# Fitting a nanobody to a bacterial transcriptional regulator

A methionine sits near the end of a helix in our target, offering its flexible, oily side chain to an approaching binder. The target is a predicted transcriptional regulator from Eggerthellaceae, or possibly one domain of it, and the binder is a 116-residue nanobody.

Target sequence: MENTSLKSQVGSNIARLRTAAGIPQGSFALMVGVSRQYLIDIESGRANPTVDVLERIAGGLDIPIRALFEDF

Starting nanobody: QVQLVESGGGLVQPGGRLRLSCAASGFTESVNNVQWYRQSPGTERELVAAINWKYKIIDYGDSVKGRFTISRDNAKTTVYLEMNSLKPEDTATYYCSAMRGLVFYWGRGTQVTVSS

Predicted starting complex, target first:
Amino acid sequence: MENTSLKSQVGSNIARLRTAAGIPQGSFALMVGVSRQYLIDIESGRANPTVDVLERIAGGLDIPIRALFEDF
Amino acid sequence: QVQLVESGGGLVQPGGRLRLSCAASGFTESVNNVQWYRQSPGTERELVAAINWKYKIIDYGDSVKGRFTISRDNAKTTVYLEMNSLKPEDTATYYCSAMRGLVFYWGRGTQVTVSS
């Protein structure tokens, strides 16, 4: 049974919200100022993004940062 | 109501320059998150430039980096794409796009043709 870490939960939310908005990963990485590989790692829960990076991600989706932490 | 209108496209010789404009209207506040995309027939739409004013992010696709510059006027209603050293490979329909509340708004596009 996989341990549901906060990183995995937030990463899954980012992927869900980005996909719902219809944004390809490569495009979104450019929009929020990270590499495509780093975004892949964030969405899969392999990276530990800073608060600053999460703010940019939320800004790219035009949502409040708290939305990244909801609906676990 | 919410509308994006691109202009400034045209026919230019290789090595030339063009300045595209994207005029936004119907938004109640300034849009922070604007992009330029392009699409050639038979290809997928490609992101060429992105700007987020709130977080001071400006980024470019690899194929245009160093040649294209994205900017915004002081009134925050018009976004520009300055295109220098144009190549035949830059021939495409160029679209501006804005994100508000998880929704993309798109312009109708302006044609850029680079040909001798």

Structures and outcomes alike come from computer prediction, not from measurement. Residues are numbered sequentially along each chain, without an antibody numbering scheme.

That methionine is the target's Met31, and the nanobody's Gln35 and Ala50 start out resting on it. Among the nanobody's binding loops, CDR1 reaches the target's Gly60, CDR2 spans its Leu30 to Gly33 and its Glu55 and Arg56, and CDR3 meets its Ile23 and Leu61 to Ile63. Every change is made to the nanobody, and each trial is compared with the parent, the best design so far.

## Trial 1: Asn33 and Asp59

Changing Asn33 to Leu in CDR1 and Asp59 to Val in CDR2 decreases predicted affinity. In the parent, Asn33 hydrogen-bonds to the target's Gly60 backbone and Asp59 lies against its Leu30. Leucine's side chain cannot make that bond, which may matter, but the variant has no reliable pose to inspect.

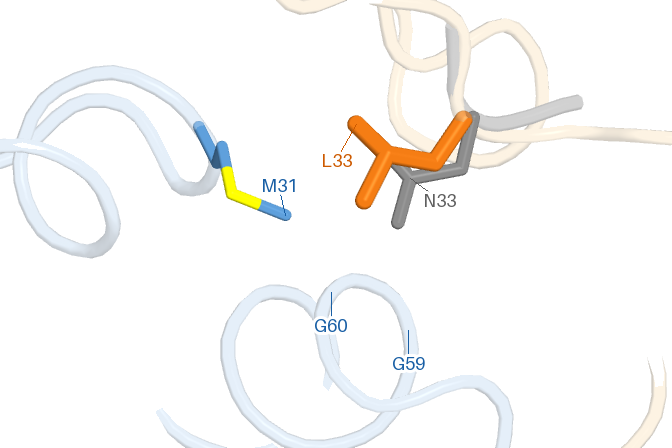
Asn33 to Leu, overlaid on the parent's pose near Met31, Gly59 and Gly60, with the old side chain gray, the new one orange and target residues blue. In every panel, a dashed line is a polar contact in that particular model; the description keeps to bonds found in a majority of the models.

## Trial 2: Ala50 and Ile57

With Ala50 to Leu and Ile57 to Asn, both in CDR2, computed binding goes down. Ala50 sits on the target's Met31, while Ile57 covers its Val32, Gly33 and Arg56. The variant cannot be placed with confidence. Leucine may crowd the methionine, or asparagine may be too polar for the valine.

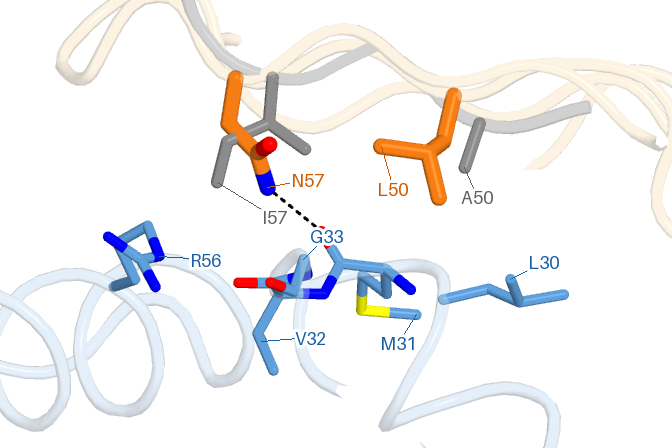
Ile57 to Asn and Ala50 to Leu, with the target's Met31, Val32 and Arg56.

## Trial 3: Leu102 and Phe104

Two CDR3 changes, Leu102 to Ile and Phe104 to Tyr, are predicted to be harmful together. Leu102 nestles against the target's Leu61 and Ile63 and forms a backbone-to-backbone hydrogen bond with Leu61. Phe104 touches the target's Ile23. The new pose is uncertain, leaving both isoleucine's branching and tyrosine's hydroxyl as suspects.

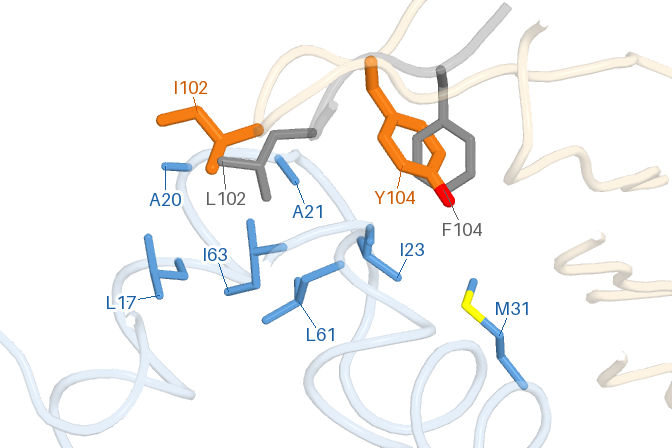
Leu102 to Ile and Phe104 to Tyr, near the target's Ile23, Leu61 and Ile63.

## Trial 4: Asn33, Tyr55 and Met99

Asn33 to Tyr, Tyr55 to Leu and Met99 to His change all three loops, and predicted affinity falls. Besides Asn33's hydrogen bond, this puts at risk Tyr55's hold on the target's Glu55 and Arg56, and Met99's on its Ile23 and Leu61. Without a trustworthy pose, no single change can be blamed.

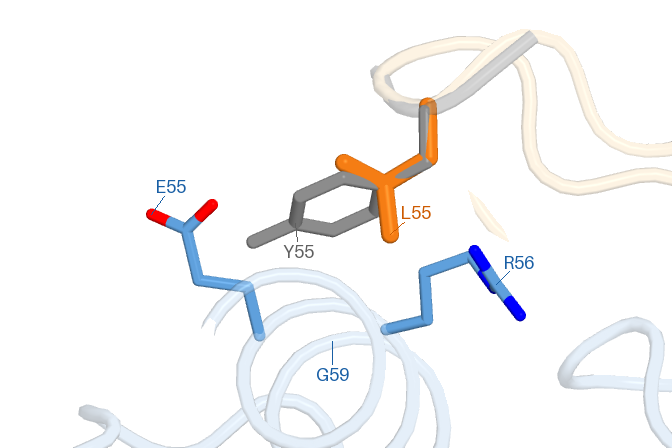
Tyr55 to Leu, overlaid on the parent's pose beside the target's Glu55, Arg56 and Gly59.

## Trial 5: Arg100

On its own, Arg100 to Lys in CDR3 is predicted to be harmless, with no clear gain. Arginine only grazes the target's Asp62, whereas lysine forms a salt bridge with it. An exposed charge pair may earn little because water competes for both partners. The parent stays.

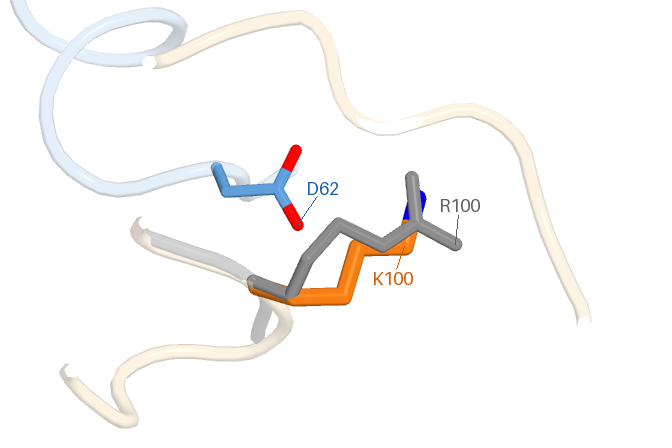
Arg100 to Lys, next to the target's Asp62.

## Trial 6: Met99

Changing Met99 to Ile in CDR3 increases predicted affinity. Methionine touches the target's Ile23 and Leu61, and isoleucine keeps only Leu61. Elsewhere, Tyr55 loses its hydrogen bond to the target's Glu55 backbone. These contacts do not explain the gain, though a stiffer, branched side chain might steady the loop. This variant becomes the parent.

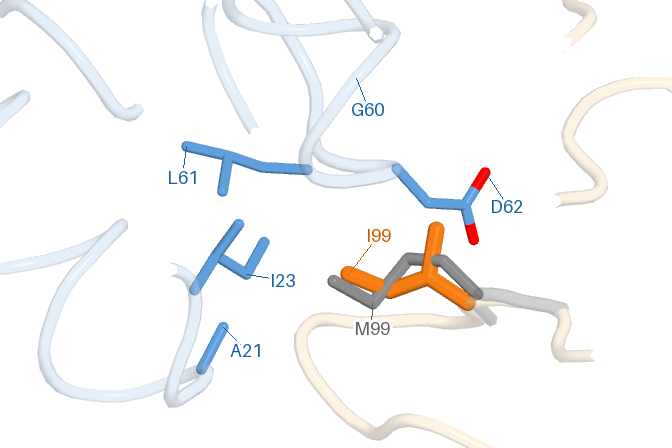
Met99 to Ile, with the target's Ile23 and Leu61.

## Trial 7: Tyr55 and Phe104

Computed binding holds about level with Tyr55 to Phe in CDR2 and Phe104 to Gln in CDR3. The ring at 55 still lies on the target's Glu55 and Arg56 and now reaches its Gly59. Gln104 merely brushes the target's Ala21, Gly22 and Ile23. Neither the hydroxyl at 55 nor the ring at 104 looks essential, but the changes are not kept.

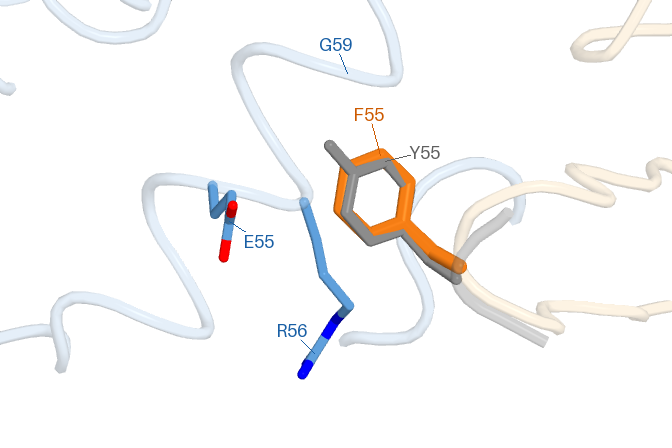
Tyr55 to Phe, against the target's Glu55, Arg56 and Gly59.

## Trial 8: Asp59 and Ile99

Predicted affinity decreases after Asp59 to Pro and Ile99 to Leu. Pro59 adds the target's Met31 to its Leu30 contact, and Leu99 still meets its Leu61. Other residues shift: Asn52 gains a hydrogen bond to the target's Gly59 backbone and Phe104 reaches its Ala21, but Ala50, Tyr55 and Leu102 lose the target's Met31, Arg56 and Leu17, respectively. Proline may distort its strand, or leucine may seat CDR3 differently.

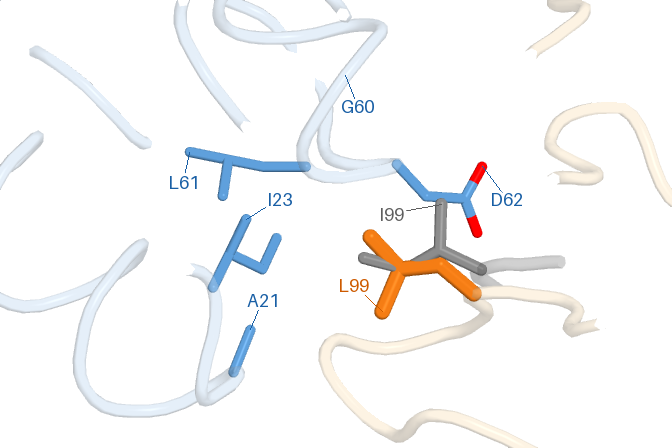
Ile99 to Leu, near the target's Ile23 and Leu61.

## Trial 9: Ile99 and Leu102

When Ile99 to Ser joins Leu102 to His, predicted affinity falls sharply. In this parent, Ile99 rests on the target's Leu61, and Leu102 on its Leu17, Ala21, Leu61 and Ile63. No dependable pose emerges, plausibly because two polar side chains now face an oily patch.

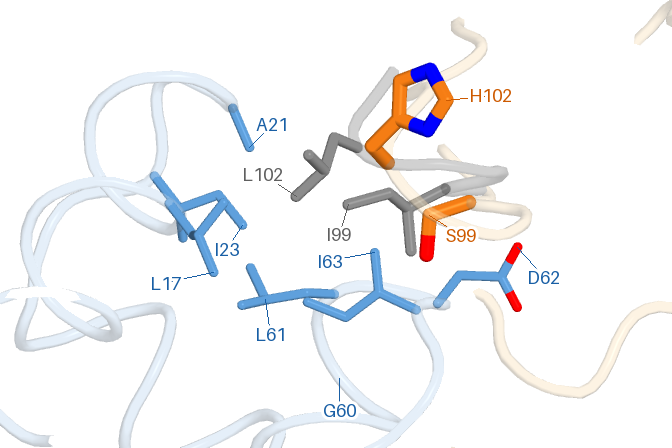
Leu102 to His and Ile99 to Ser, overlaid on the parent's pose by the target's Leu17, Leu61 and Ile63.

## Trial 10: Ile99 and Leu102

Ile99 to Tyr with Leu102 to Phe is predicted to be very harmful. The pose is again unresolved. Both rings are largely hydrophobic, so oiliness alone seems insufficient around the target's Leu61, and one or both may be too bulky.

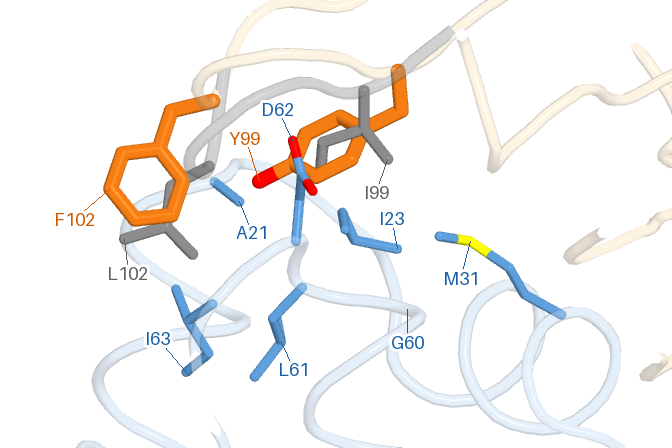
Leu102 to Phe and Ile99 to Tyr, around the target's Ile23, Leu61 and Ile63.

## Trial 11: Tyr55 and Leu102

Tyr55 to Phe and Leu102 to Ala leave predicted affinity essentially unchanged. Phe55 behaves as in trial 7. Ala102 gives up all of leucine's side-chain packing yet retains the backbone hydrogen bond with the target's Leu61, suggesting that the backbone matters more at this position. The parent is retained.

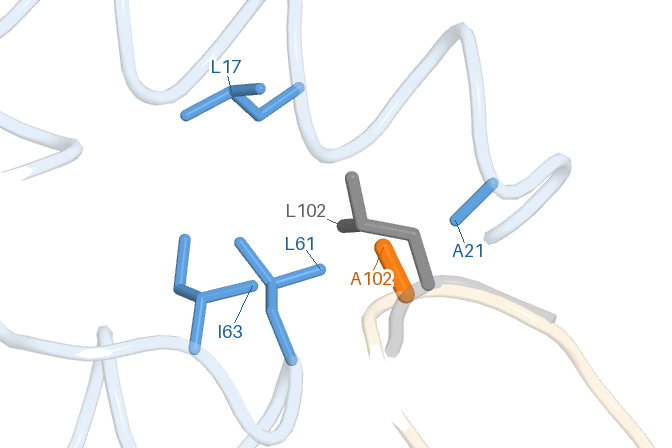
Leu102 to Ala, facing the target's Leu17, Ala21, Leu61 and Ile63.

## Trial 12: Ile57 and Leu102

Computed binding goes down with Ile57 to Leu and Leu102 to Ile. Leu57 keeps the target's Arg56 but loses its Val32. Ile102 holds the backbone bond, but packs only against the target's Leu61. Since alanine was tolerated at 102, lost packing there is an unlikely cause. The missing Val32 contact or awkward branching at 102 fits better.

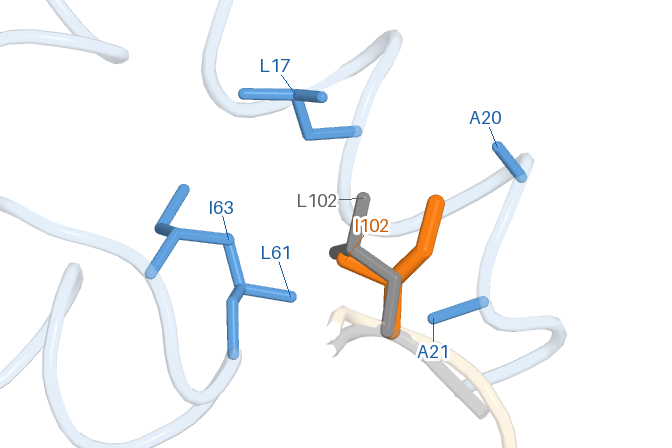
Leu102 to Ile, among the target's Leu17, Ala21, Leu61 and Ile63.

## Trial 13: Tyr55, Ile99 and Arg100

Combining Tyr55 to Leu, Ile99 to Pro and Arg100 to Lys decreases predicted affinity steeply. The parent's Arg100 now forms a salt bridge with the target's Asp62, which lysine could also make. With no credible pose, suspicion falls on the lost ring at 55 or on proline constraining CDR3 beside the target's Leu61.

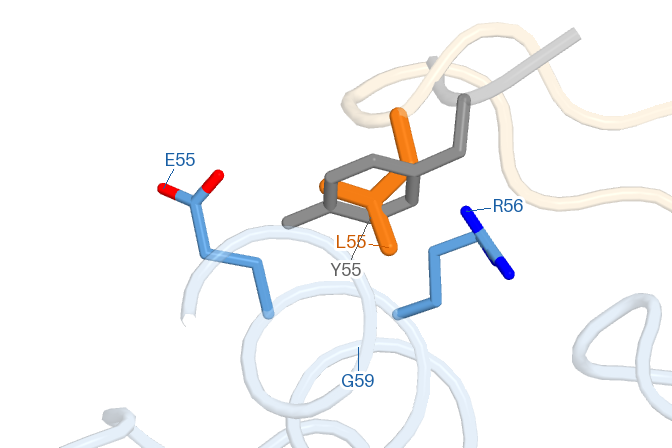
Tyr55 to Leu, by the target's Glu55, Arg56 and Gly59.

## Trial 14: Ile57 and Ile99

Ile57 to Leu and Ile99 to Thr bring a large fall in predicted affinity. The model cannot settle on a pose. Leu57 lost the target's Val32 in trial 12, and threonine, though branched like isoleucine, offers its Leu61 a smaller, more polar partner. Either could contribute.

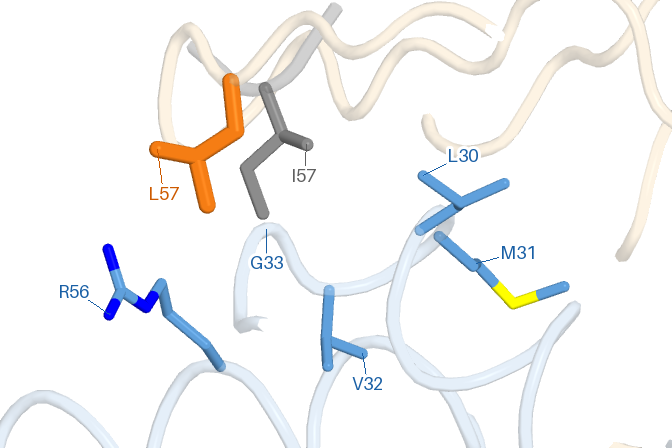
Ile57 to Leu, near the target's Val32, Gly33 and Arg56.

## Trial 15: Asn52 and Phe104

With Asn52 to Leu in CDR2 and Phe104 to Met in CDR3, predicted affinity rises. Asn52 only skimmed the target's Gly59, whereas Leu52 presses against its Val32 and Gly60. Met104 makes lighter contact than phenylalanine around the target's Ile23.

Elsewhere, Ile99 gains the target's Ile23 and Met31, Tyr55 recovers its bond to the target's Glu55, and Asn33 loses a hydrogen bond it had been making to the target's Gly59 backbone. Better hydrophobic burial is a plausible cause, though the changes are not separated. Both carry forward.

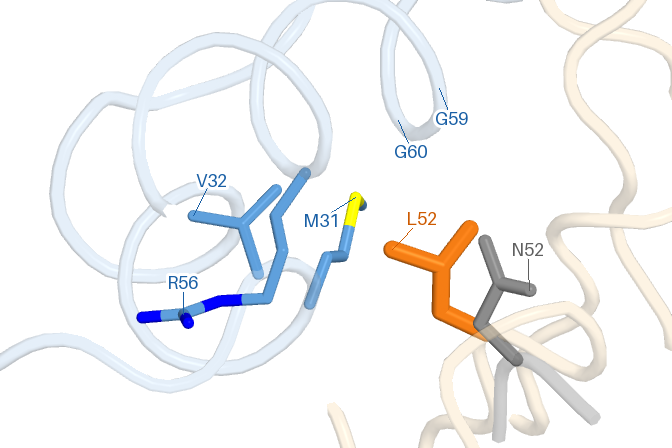
Asn52 to Leu, with the target's Val32, Gly59 and Gly60.

## Trial 16: Tyr55 and Arg100

Pairing Tyr55 to Phe with Arg100 to Lys is predicted to be helpful. Phe55 drops the hydrogen bond but stays against the target's Glu55 and Arg56. Lys100 preserves the salt bridge with the target's Asp62 and also packs against it. Both changes appeared in neutral trials earlier, so the benefit may depend on their pairing or on the newer parent. Both are kept.

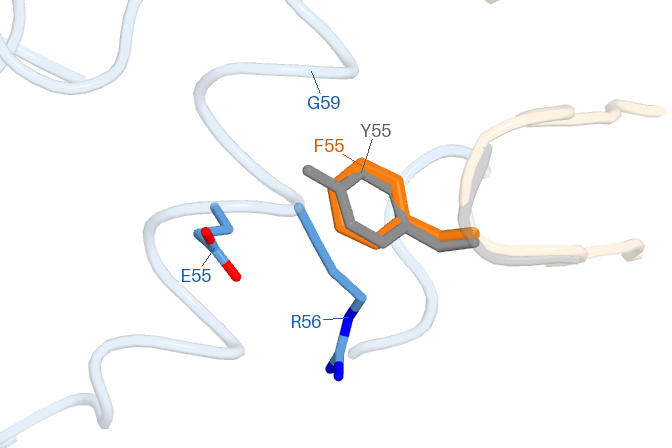
Tyr55 to Phe, alongside the target's Glu55, Arg56 and Gly59.

## Trial 17: Asn33, Phe55 and Ile57

Predicted affinity falls with Asn33 to Asp, Phe55 to Leu and Ile57 to Val. Aspartate cannot donate asparagine's hydrogen bond to the target's Gly60 backbone. Leu55 retains the ring's partners, but the shorter Val57 loses the target's Val32. Although framework residue Leu47 gains the target's Met31, Leu102 loses its backbone bond with the target's Leu61. These losses may add up.

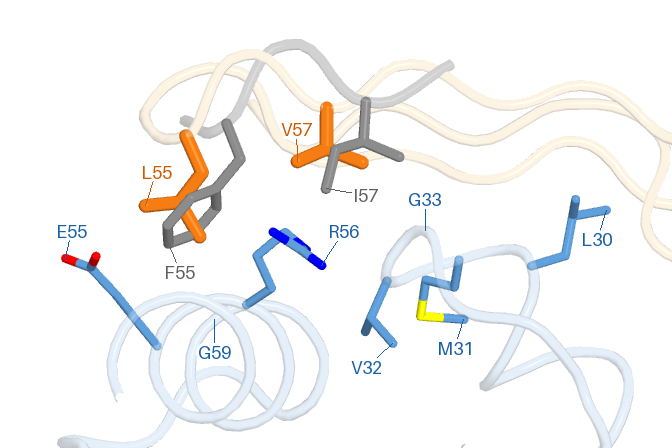
Ile57 to Val and Phe55 to Leu, with the target's Val32, Glu55 and Arg56.

## Trial 18: Leu52 and Lys100

After Leu52 to Asn and Lys100 to Arg, computed binding goes down a long way. Asn52 loses the target's Val32 and only skirts its Gly59 and Gly60, while Arg100 loses the salt bridge with its Asp62. Arginine and lysine were about equal in trial 5, which points toward position 52, though that comparison used a different parent.

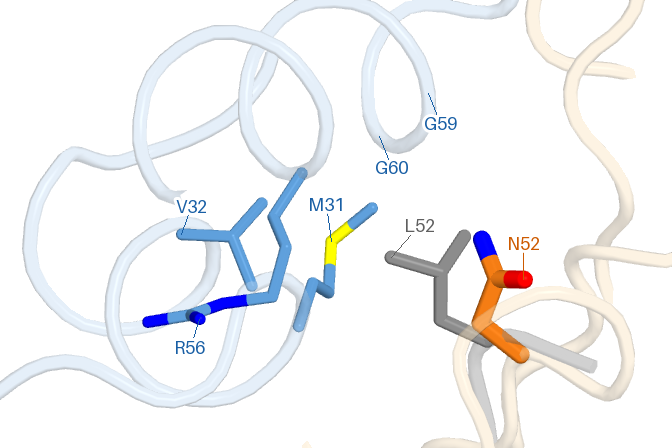
Leu52 to Asn, beside the target's Val32, Gly59 and Gly60.

## Trial 19: Val34, Gly101 and Leu102

Val34 to Met in CDR1, with Gly101 to Ser and Leu102 to Ala in CDR3, increases predicted affinity. Neither residue at 34 touches the target consistently. Ser101 keeps glycine's hydrogen bond to the target's Asp62 and adds a backbone-to-backbone one. Ala102 sheds leucine's packing but remains bonded to the target's Leu61 backbone. Closer backbone pairing may explain the gain, though no change is isolated. All three are kept.

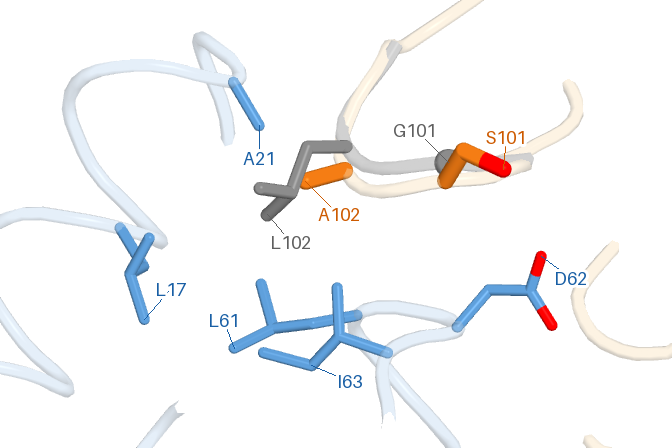
Leu102 to Ala and Gly101 to Ser, along the target's Leu61, Asp62 and Ile63.

## What this target wants

The best design comes from trial 19, with a confidently modelled interface and far higher predicted affinity than the start. It carries Met34, Leu52, Phe55, Ile99, Lys100, Ser101, Ala102 and Met104.

Final nanobody: QVQLVESGGGLVQPGGRLRLSCAASGFTESVNNMQWYRQSPGTERELVAAILWKFKIIDYGDSVKGRFTISRDNAKTTVYLEMNSLKPEDTATYYCSAIKSAVMYWGRGTQVTVSS

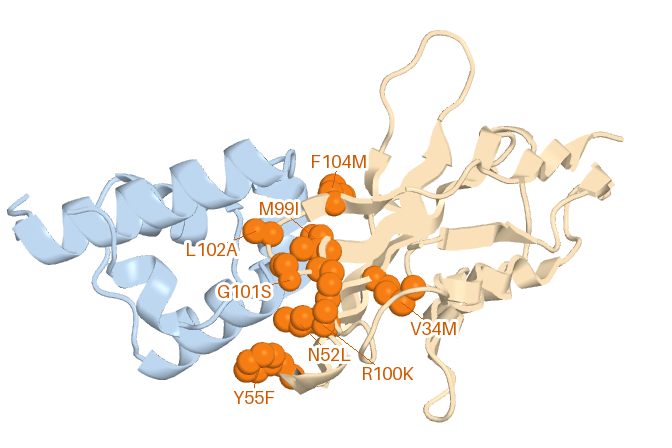
The final complex, with the target pale blue, the nanobody pale orange and side chains that differ from the start as orange spheres.

The predictions favor well-fitted hydrophobic side chains around the target's Met31. The nanobody's Ile99, the only improvement isolated as a single change, ends up touching the target's Ile23, Met31 and Leu61. Leu52 and Ile57 cover the target's Val32, and an aromatic ring at 55, with no need for a hydroxyl, lies along its Glu55 and Arg56. Gln35, Leu47, Ala50 and Asp59 remain against the target's helix from Ser27 to Met31.

They also favor hydrogen bonds to the target's backbone: Asn33 to its Gly60, Ser101 to its Asp62 and Ala102 to its Leu61. Lys100 supplies a positive charge for the target's Asp62. A small side chain suffices at 102, and position 104 appears tolerant.

Designs fare worse in the predictions when they replace Asn33 or Ile57, return Leu52 to asparagine, put leucine at 55, put polar, aromatic or proline residues at 99, or put a ring or isoleucine at 102. Those changes all came in combinations, so each is a caution rather than a rule.